The target is the GTP-dependent dephospho-CoA kinase of a Candidatus Bathyarchaeota archaeon: MPNKHKFPPKLEEQLKKPWGKLIRGSYKETVQKIKKIVMEENPKLLITVGDAVSRNLVENGILPKLMIIDNKIMRSPVESSIKLKADEELEVENPPGTINEEAMKAIQRALEIAGRVKIVVNGEEDLLTPAAAFLAPKNSIIIYGQPKEGVVVVKVTEQLKAEAEEIIKAIKELRKTK

The starting design is a 70-residue minibinder: NKMKEKIKKIAYDIIEKLENIKIALDLIEADAKEDPEDEKMKKIIKKAQFLKNQADKLIALLREIIELLN

The two are predicted to dock like this:
């Protein structure tokens, strides 16, 4: 998954590998394959992380339960309102290199409330992919962008939830050693 | 207010199912468009488009129910 913060080598390797099926190509090329996967897998919930992948899916009629974005691609509130249809919007802080407790609570709340939710992150949203994987029900799907390669489709399994928990703990422990 | 939240939850659940039906209809339409000169495929495309429009109408009515509860 994408990550702009520098971590120790073991953690960097875990974060760089795709967490699921990599679908190569542009967003126009990948969206049809994503439609098929979503219908075939019949996920419990659909979650997106990242502005570009969220926009691409919404514009093509794939509407996530939860979109986690930072609005850096969108330049105005009007574009945000038109592009992303959500029933609720939450705003959180998530400093680079962290998985903030406030962001964790917002994800948990978003998964519990009715309707579609957009979480706008002040900071960095990429590390919230492990947070979403840990908190989401089993058989949910998370979709995130892999820069210059395509998109990654992640099925939330017990194994993935355990990996996500390890990453969250590792990031928390790095903060403690300082 | 618990009854209102229950009804809203059910209405949103139905909307989600209708959106998923629209995605399935998109896939039917895309497959049929691979043989666009076949007369049966032309009929399937028209039916898929019609069904998507009907799903949109049902979604709009369900959102009216939700608005009544806001």
């Amino acid at each position: 998954m994408p990550n702009k913060h520098k971590f120790p080598p073991k953690l960097e390797e875990q974060l760089k590998k795709p967490w699921g099926k990599l679908i190569r190509g542009s967003y126009k090329e990948t969206v049809q394959k994503i439609k098929k996967i979503v219908m075939e897998e019949n996920p419990k919930l659909l979650i997106t992380v990242g502005d570009a992948v969220s926009r691409n899916l919404v514009e093509n009629g794939i509407l996530p339960k939860l979109m986690i974005i930072d609005n850096k691609i969108m330049r105005s509130p009007v574009e945000s309102s038109i592009k992303l249809k959500a029933d609720e919007e939450l705003e959180v802080e998530n400093p680079p290199g962290t998985i903030n407790e406030e962001a964790m609570k917002a994800i948990q709340r978003a998964l519990e409330i009715a309707g579609r939710v957009k979480i706008v992150v002040n900071g960095e949203e990429d590390l919230l992919t492990p947070a979403a994987a840990f908190l989401a029900p089993k058989n949910s799907i998370i979709i995130y962008g892999q820069p210059k390669e395509g998109v990654v489709v992640v099925k939330v399994t017990e194994q993935l939830k355990a990996e996500a928990e390890e990453i969250i703990k590792a990031i928390k422990e790095l903060r403690k050693t300082k | 207010n618990k009854m209102k939240e229950k009804i809203k939850k059910i209405a949103y659940d139905i909307i989600e199912k209708l959106e998923n039906i629209k995605i399935a209809l998109d896939l039917i339409e895309a497959d049929a468009k691979e043989d666009p000169e076949d007369e049966k495929m032309k009929k399937i495309i028209k039916k898929a488009q019609f069904l998507k429009n009907q799903a949109d109408k049902l979604i709009a009515l369900l959102r009216e129910i939700i608005e009544l509860l806001n």

The target's site includes helical residues Gln32, Lys35, Lys36, Val38 and Met39, loop residues Asn42 to Lys44 and Gly61 to Leu63, and a patch around Asp87, Glu112, Ala114 and Gly115. Every structure and binding outcome here comes from computation, with nothing measured. The starting design, our first baseline, cannot be placed reliably on the target.

Does Y12R gain or lose predicted affinity relative to the baseline? It loses. Arginine replaces an aromatic ring with a flexible positive charge in the binder's first helix, but neither version docks reliably, so contacts cannot say why.

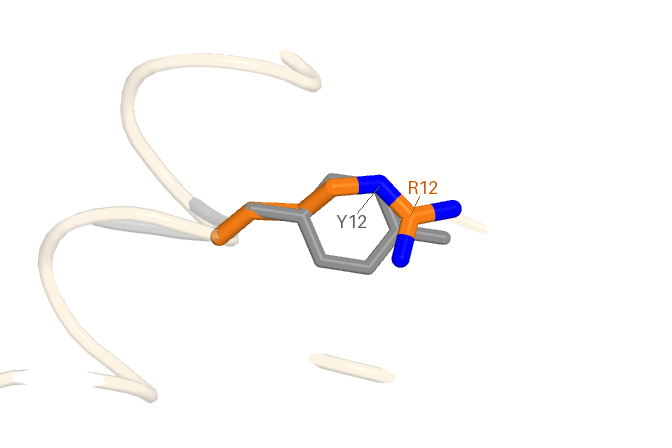
Y12R, with the old binder overlaid on the new pose, the old side chain gray and the new orange; target residues, blue in these close-ups, are too distant to appear. Dashes in these pictures mark polar contacts in a single prediction; the text follows the consensus of the predictions, so the two can differ.

Is E16A+A24V a predicted improvement? No, it is on par. The first helix sheds a charge and gains a branched side chain, yet its placement stays uncertain. The baseline stands.

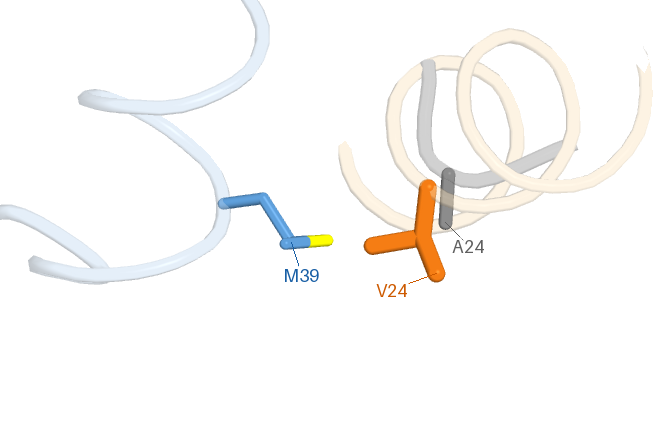
A24V with the target's Met39.

Which is predicted to bind more tightly, Y12W or the baseline? The baseline. Tryptophan offers a larger ring, but there is still no dependable pose to interpret.

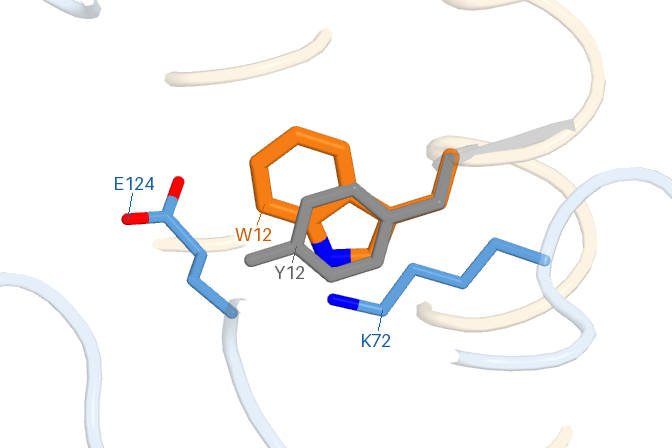
Y12W with the target's Lys72 and Glu124, the old binder overlaid on the new pose.

Does A24Y raise or lower the expected affinity? It lowers it. A bulky ring replaces a methyl group, and the binding geometry remains unresolved.

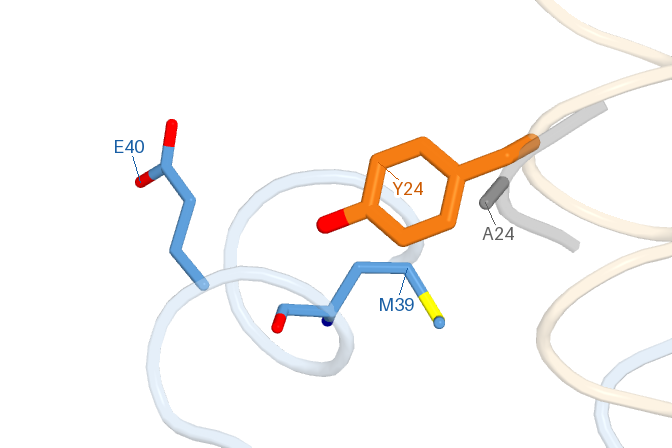
A24Y with the target's Met39 and Glu40.

Does N20A+L27N improve modelled binding? No, it is a step backward. One position loses a polar amide and the other acquires one, but without a settled pose we cannot apportion blame.

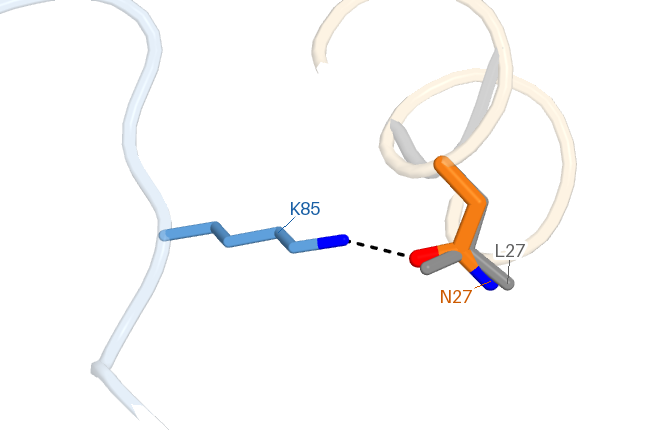
L27N with the target's Lys85, the old binder overlaid on the new pose.

Between K9R and the baseline, which should bind more tightly? K9R, by a wide predicted margin. A credible pose appears, with the binder's Arg9 lying against the target's Ala114 and hydrogen bonding to the backbone of Glu112. The charge is unchanged, so arginine's broad, hydrogen-donating guanidinium group probably makes the difference. This becomes the baseline.

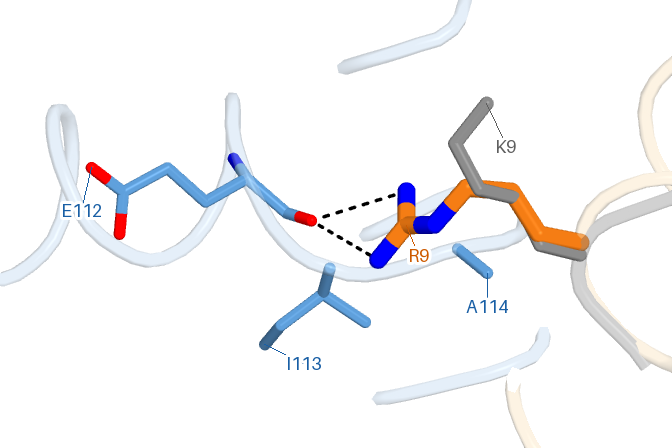
K9R with the target's Glu112, Ile113 and Ala114.

Does Y12F+E16Q gain or lose predicted affinity? It gains. The binder's Phe12 covers the target's Asp87, Ala114 and Gly115 as tyrosine did, suggesting the hydroxyl is dispensable. Binder position 16, now neutral, grazes the target's Leu63 instead of Lys44. The binder's Arg63 also no longer sits near the target's Arg116, which may ease repulsion. Neither mutation can take sole credit, and both carry forward.

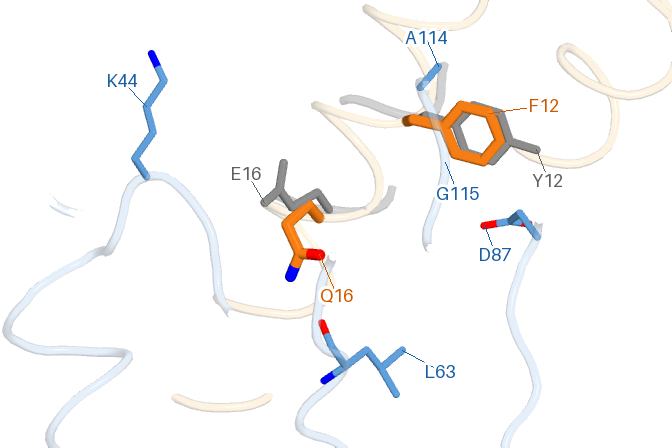
Y12F+E16Q with the target's Lys44, Leu63, Asp87, Ala114 and Gly115.

Is N20R+A30S better for predicted binding? No, it is about level. The binder's Asn20 only brushed the target's Val38 and Asn42, whereas Arg20 rests against Val38 and Pro43 and hydrogen bonds to Asn42 and the Pro43 backbone. The new Ser30 just reaches the target's Gln32. Possibly offsetting this, the binder's Arg9 nears the target's positive Lys65, and its Phe12 trades the target's Asp87 for Arg116. The baseline stays.

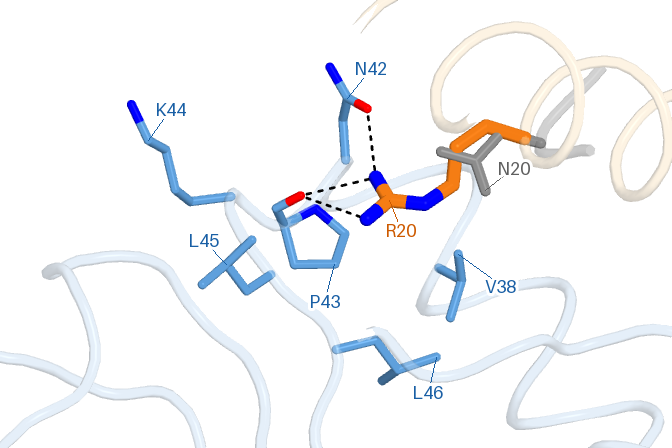
N20R with the target's Val38, Asn42, Pro43 and Lys44.

Which does the prediction prefer, K47A or the baseline? Neither; they look equivalent. Position 47, on the binder's second helix, makes no lasting target contact as either residue. The mutation is not kept.

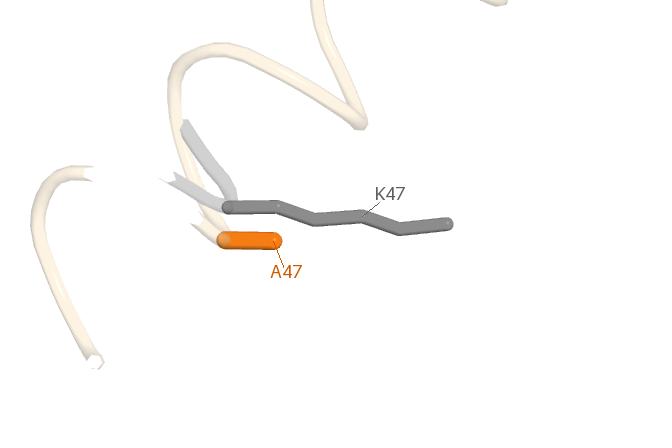
K47A, with no target residue near enough to draw.

Does A24I+L27Q strengthen or weaken predicted binding? It weakens it greatly, and the pose becomes unreliable. In the baseline, the binder's Ala24 meets the target's Met39, while its Leu27 nestles among Lys35, Lys36 and Met39. Lysine stems are hydrocarbon, so this is a fairly greasy patch. Isoleucine may crowd it, or glutamine may be too polar.

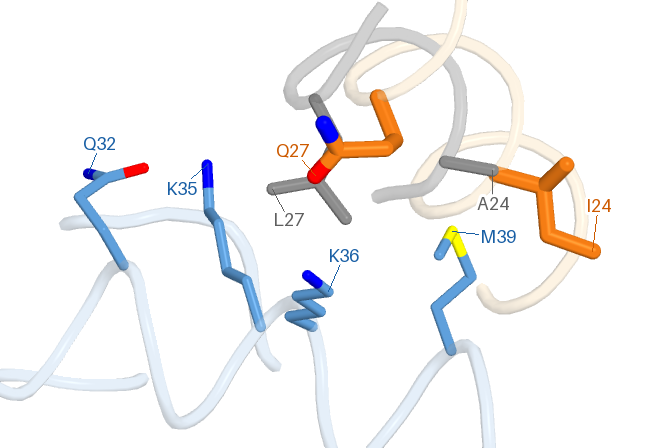
A24I+L27Q with the target's Gln32, Lys35, Lys36 and Met39.

Is E19N+N20R+A30S+K47A a predicted improvement? Yes, it is. The binder's Arg20 again grips the target's Val38, Asn42 and Pro43, and its Ser30 now hydrogen bonds to Gln32. The shorter Asn19 touches the target's Leu63 more lightly than glutamate did, and Ala47 stays out of contact. Only E19N is untried, but it may depend on its companions. All four enter the baseline.

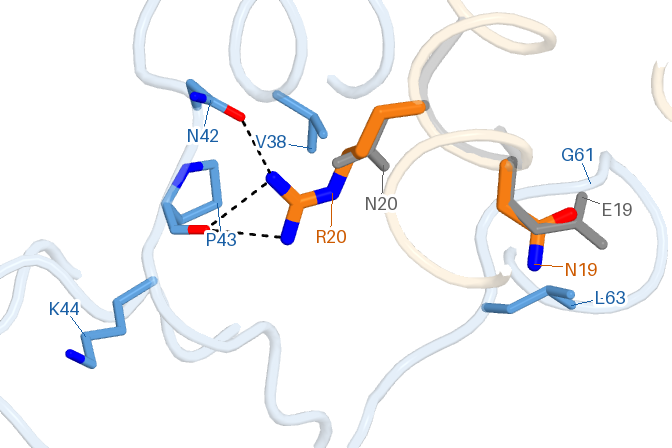
E19N+N20R with the target's Val38, Asn42, Pro43, Lys44, Gly61 and Leu63.

Compare R20Q+I23Y+D26E+L27N with the baseline: which is expected to hold more tightly? The baseline, by far; the mutant has no trustworthy placement. Besides altering the binder's Arg20 and Leu27, it replaces Ile23, which lay against the target's Lys35 and Ile62, and lengthens Asp26, which formed a salt bridge with that lysine. Changed bulk, reach and polarity could all contribute.

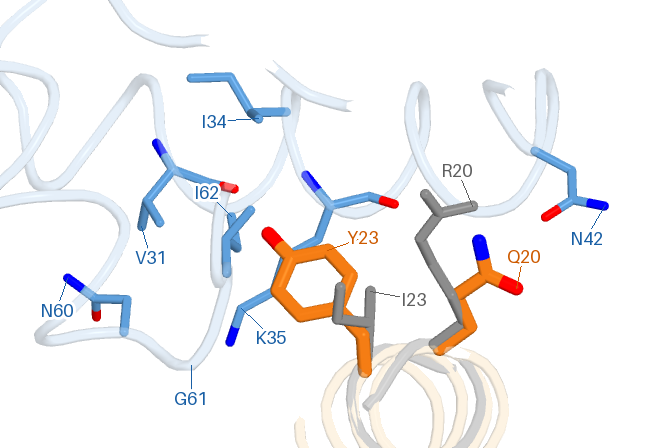
R20Q+I23Y overlaid on the earlier design's pose, with the target's Lys35, Asn42, Gly61 and Ile62.

Does F12H+Q16N+R20N+R63K gain or lose computed affinity? It loses. The binder's His12 keeps phenylalanine's contacts, but Asn16 gives up light touches on the target's Lys44 and Leu45, and Asn20 lacks arginine's hydrogen bonds. On the binder's second helix, Lys63 drops the salt bridge Arg63 made with the target's Asp87. Shorter reach plausibly explains these losses.

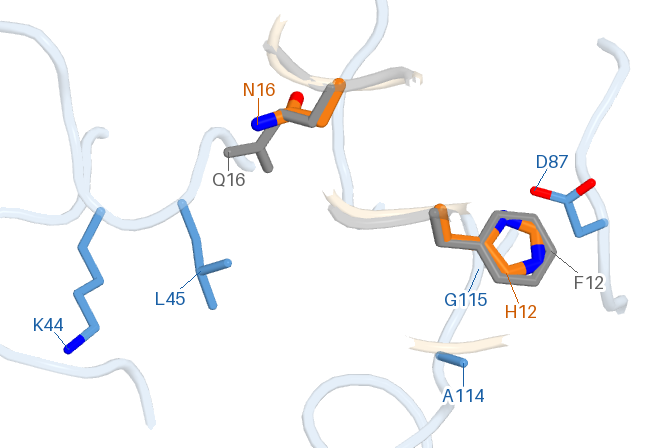
F12H+Q16N with the target's Lys44, Leu45, Asp87, Ala114 and Gly115.

Does R9K+N19E+R20Q+S30D improve on the baseline's predicted binding? No, it falls behind. The binder's Lys9 only skims the target's Ala114, while Glu19 still brushes Leu63. Its Gln20 keeps the hydrogen bond to the target's Pro43 backbone but not to Asn42, and its Asp30 loses the bond to Gln32. The binder's Phe12 also slips from the target's Asp87 toward Arg116. These small losses may add up.

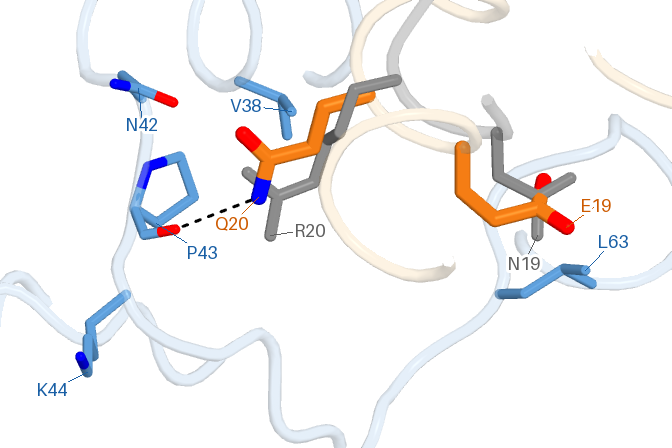
N19E+R20Q with the target's Val38, Asn42, Pro43, Lys44 and Leu63.

Which binds more tightly in the prediction, F12S+I23L+L27A+R63S or the baseline? The baseline, by a long way. The mutant cannot be docked with confidence. It removes the binder's ring at 12, most of Leu27 and the salt bridge from Arg63, and reshapes Ile23, probably leaving too little surface to hold the target.

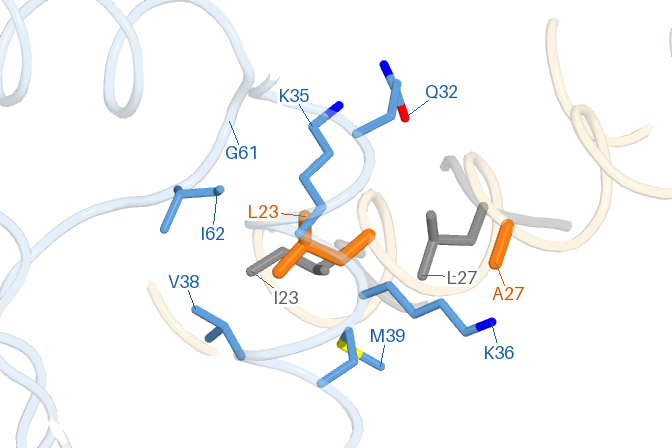
I23L+L27A with the target's Lys35, Lys36, Met39 and Ile62.

Does predicted affinity rise or fall with F12L+D26A? It falls sharply, and the pose is again in doubt. Leucine may cover the target's Ala114 and Gly115 less well than a flat ring, and alanine cannot form a salt bridge with its Lys35. Either could be responsible.

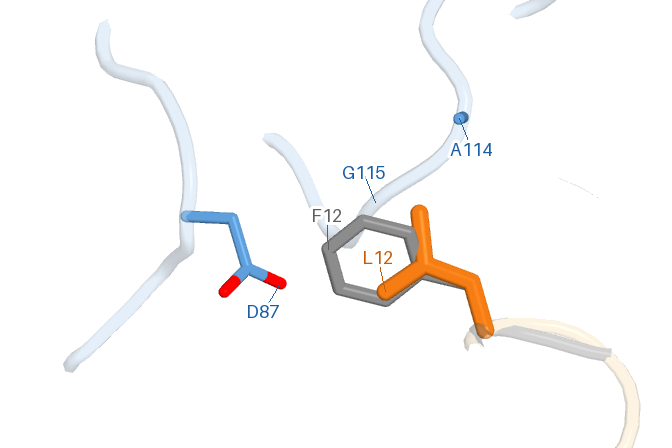
F12L overlaid on the earlier design's pose, with the target's Asp87, Ala114 and Gly115.

Is N19V+R20D+A24P+L27V an advance in modelled binding? No, it is a large step backward. The binder's Pro24 and Val27 keep their predecessors' partners, Val19 presses closer to the target's Leu63, and new contacts include a salt bridge from the binder's Asp31 to the target's Lys36. But Asp20 loses arginine's hold on the target's Val38, Asn42 and Pro43, and proline may strain the helix. New contacts need not mean a better design.

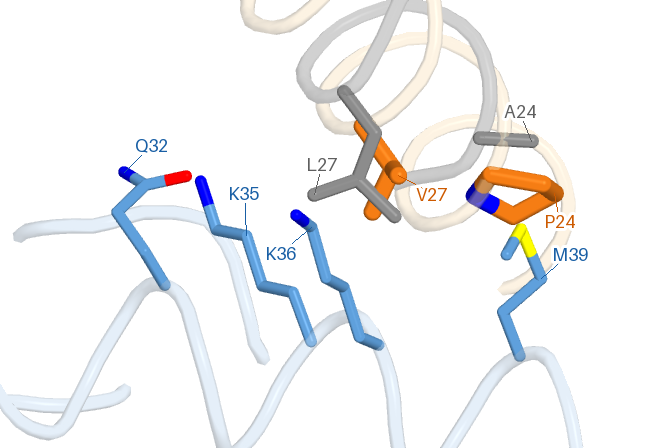
A24P+L27V with the target's Gln32, Lys35, Lys36 and Met39.

Between L27F and the baseline, which has the tighter predicted binding? The baseline, by a large margin. The binder's Phe27 still meets the target's Lys36 and Met39 but loses Lys35. Both side chains are hydrophobic, so this lone mutation suggests that shape matters here.

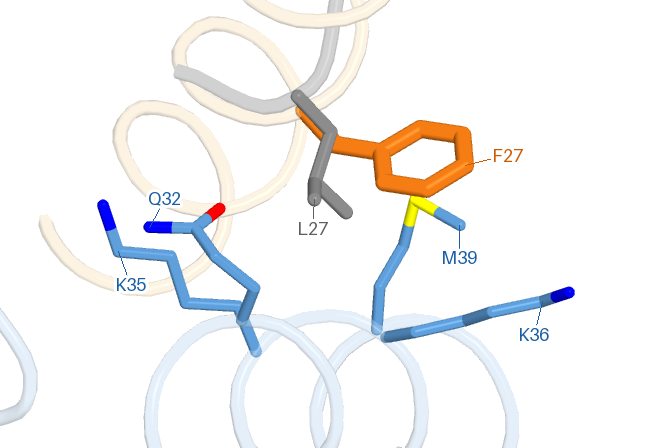
L27F with the target's Gln32, Lys35, Lys36 and Met39.

The best design, with a confidently modelled interface and far better predicted binding than the start, carries K9R+Y12F+E16Q+E19N+N20R+A30S+K47A: NKMKEKIKRIAFDIIQKLNRIKIALDLIESDAKEDPEDEKMKKIIKAAQFLKNQADKLIALLREIIELLN

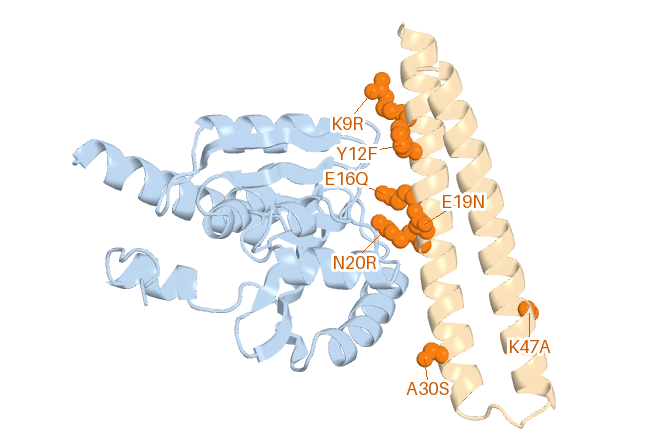
The final complex, with the target pale blue, the binder pale orange and side chains that differ from the start as orange spheres.

What, then, does this target want? The predictions favor a helix with polar contacts around a closely fitted hydrophobic middle. The firmest evidence, from single mutations, supports the binder's Arg9 beside the target's Ala114, although its early hydrogen bond to Glu112 does not persist, and the binder's Leu27 against Lys35, Lys36 and Met39.

The other preferences rest mainly on combined mutations. The predictions favor phenylalanine at binder position 12 over the target's Asp87, Ala114 and Gly115, a long hydrogen-bond donor such as arginine at 20 for Asn42 and Pro43, isoleucine at 23 against Lys35 and Ile62, and a small residue at 24 beside Met39. They also favor the binder's Asp26 and Arg63 for salt bridges to the target's Lys35 and Asp87, respectively, and its Ser30 for a hydrogen bond to Gln32.

They argue against lysine at binder position 9, losing the ring at 12, shortening 20, bulk or proline at 24, and polar, smaller or aromatic replacements for Leu27.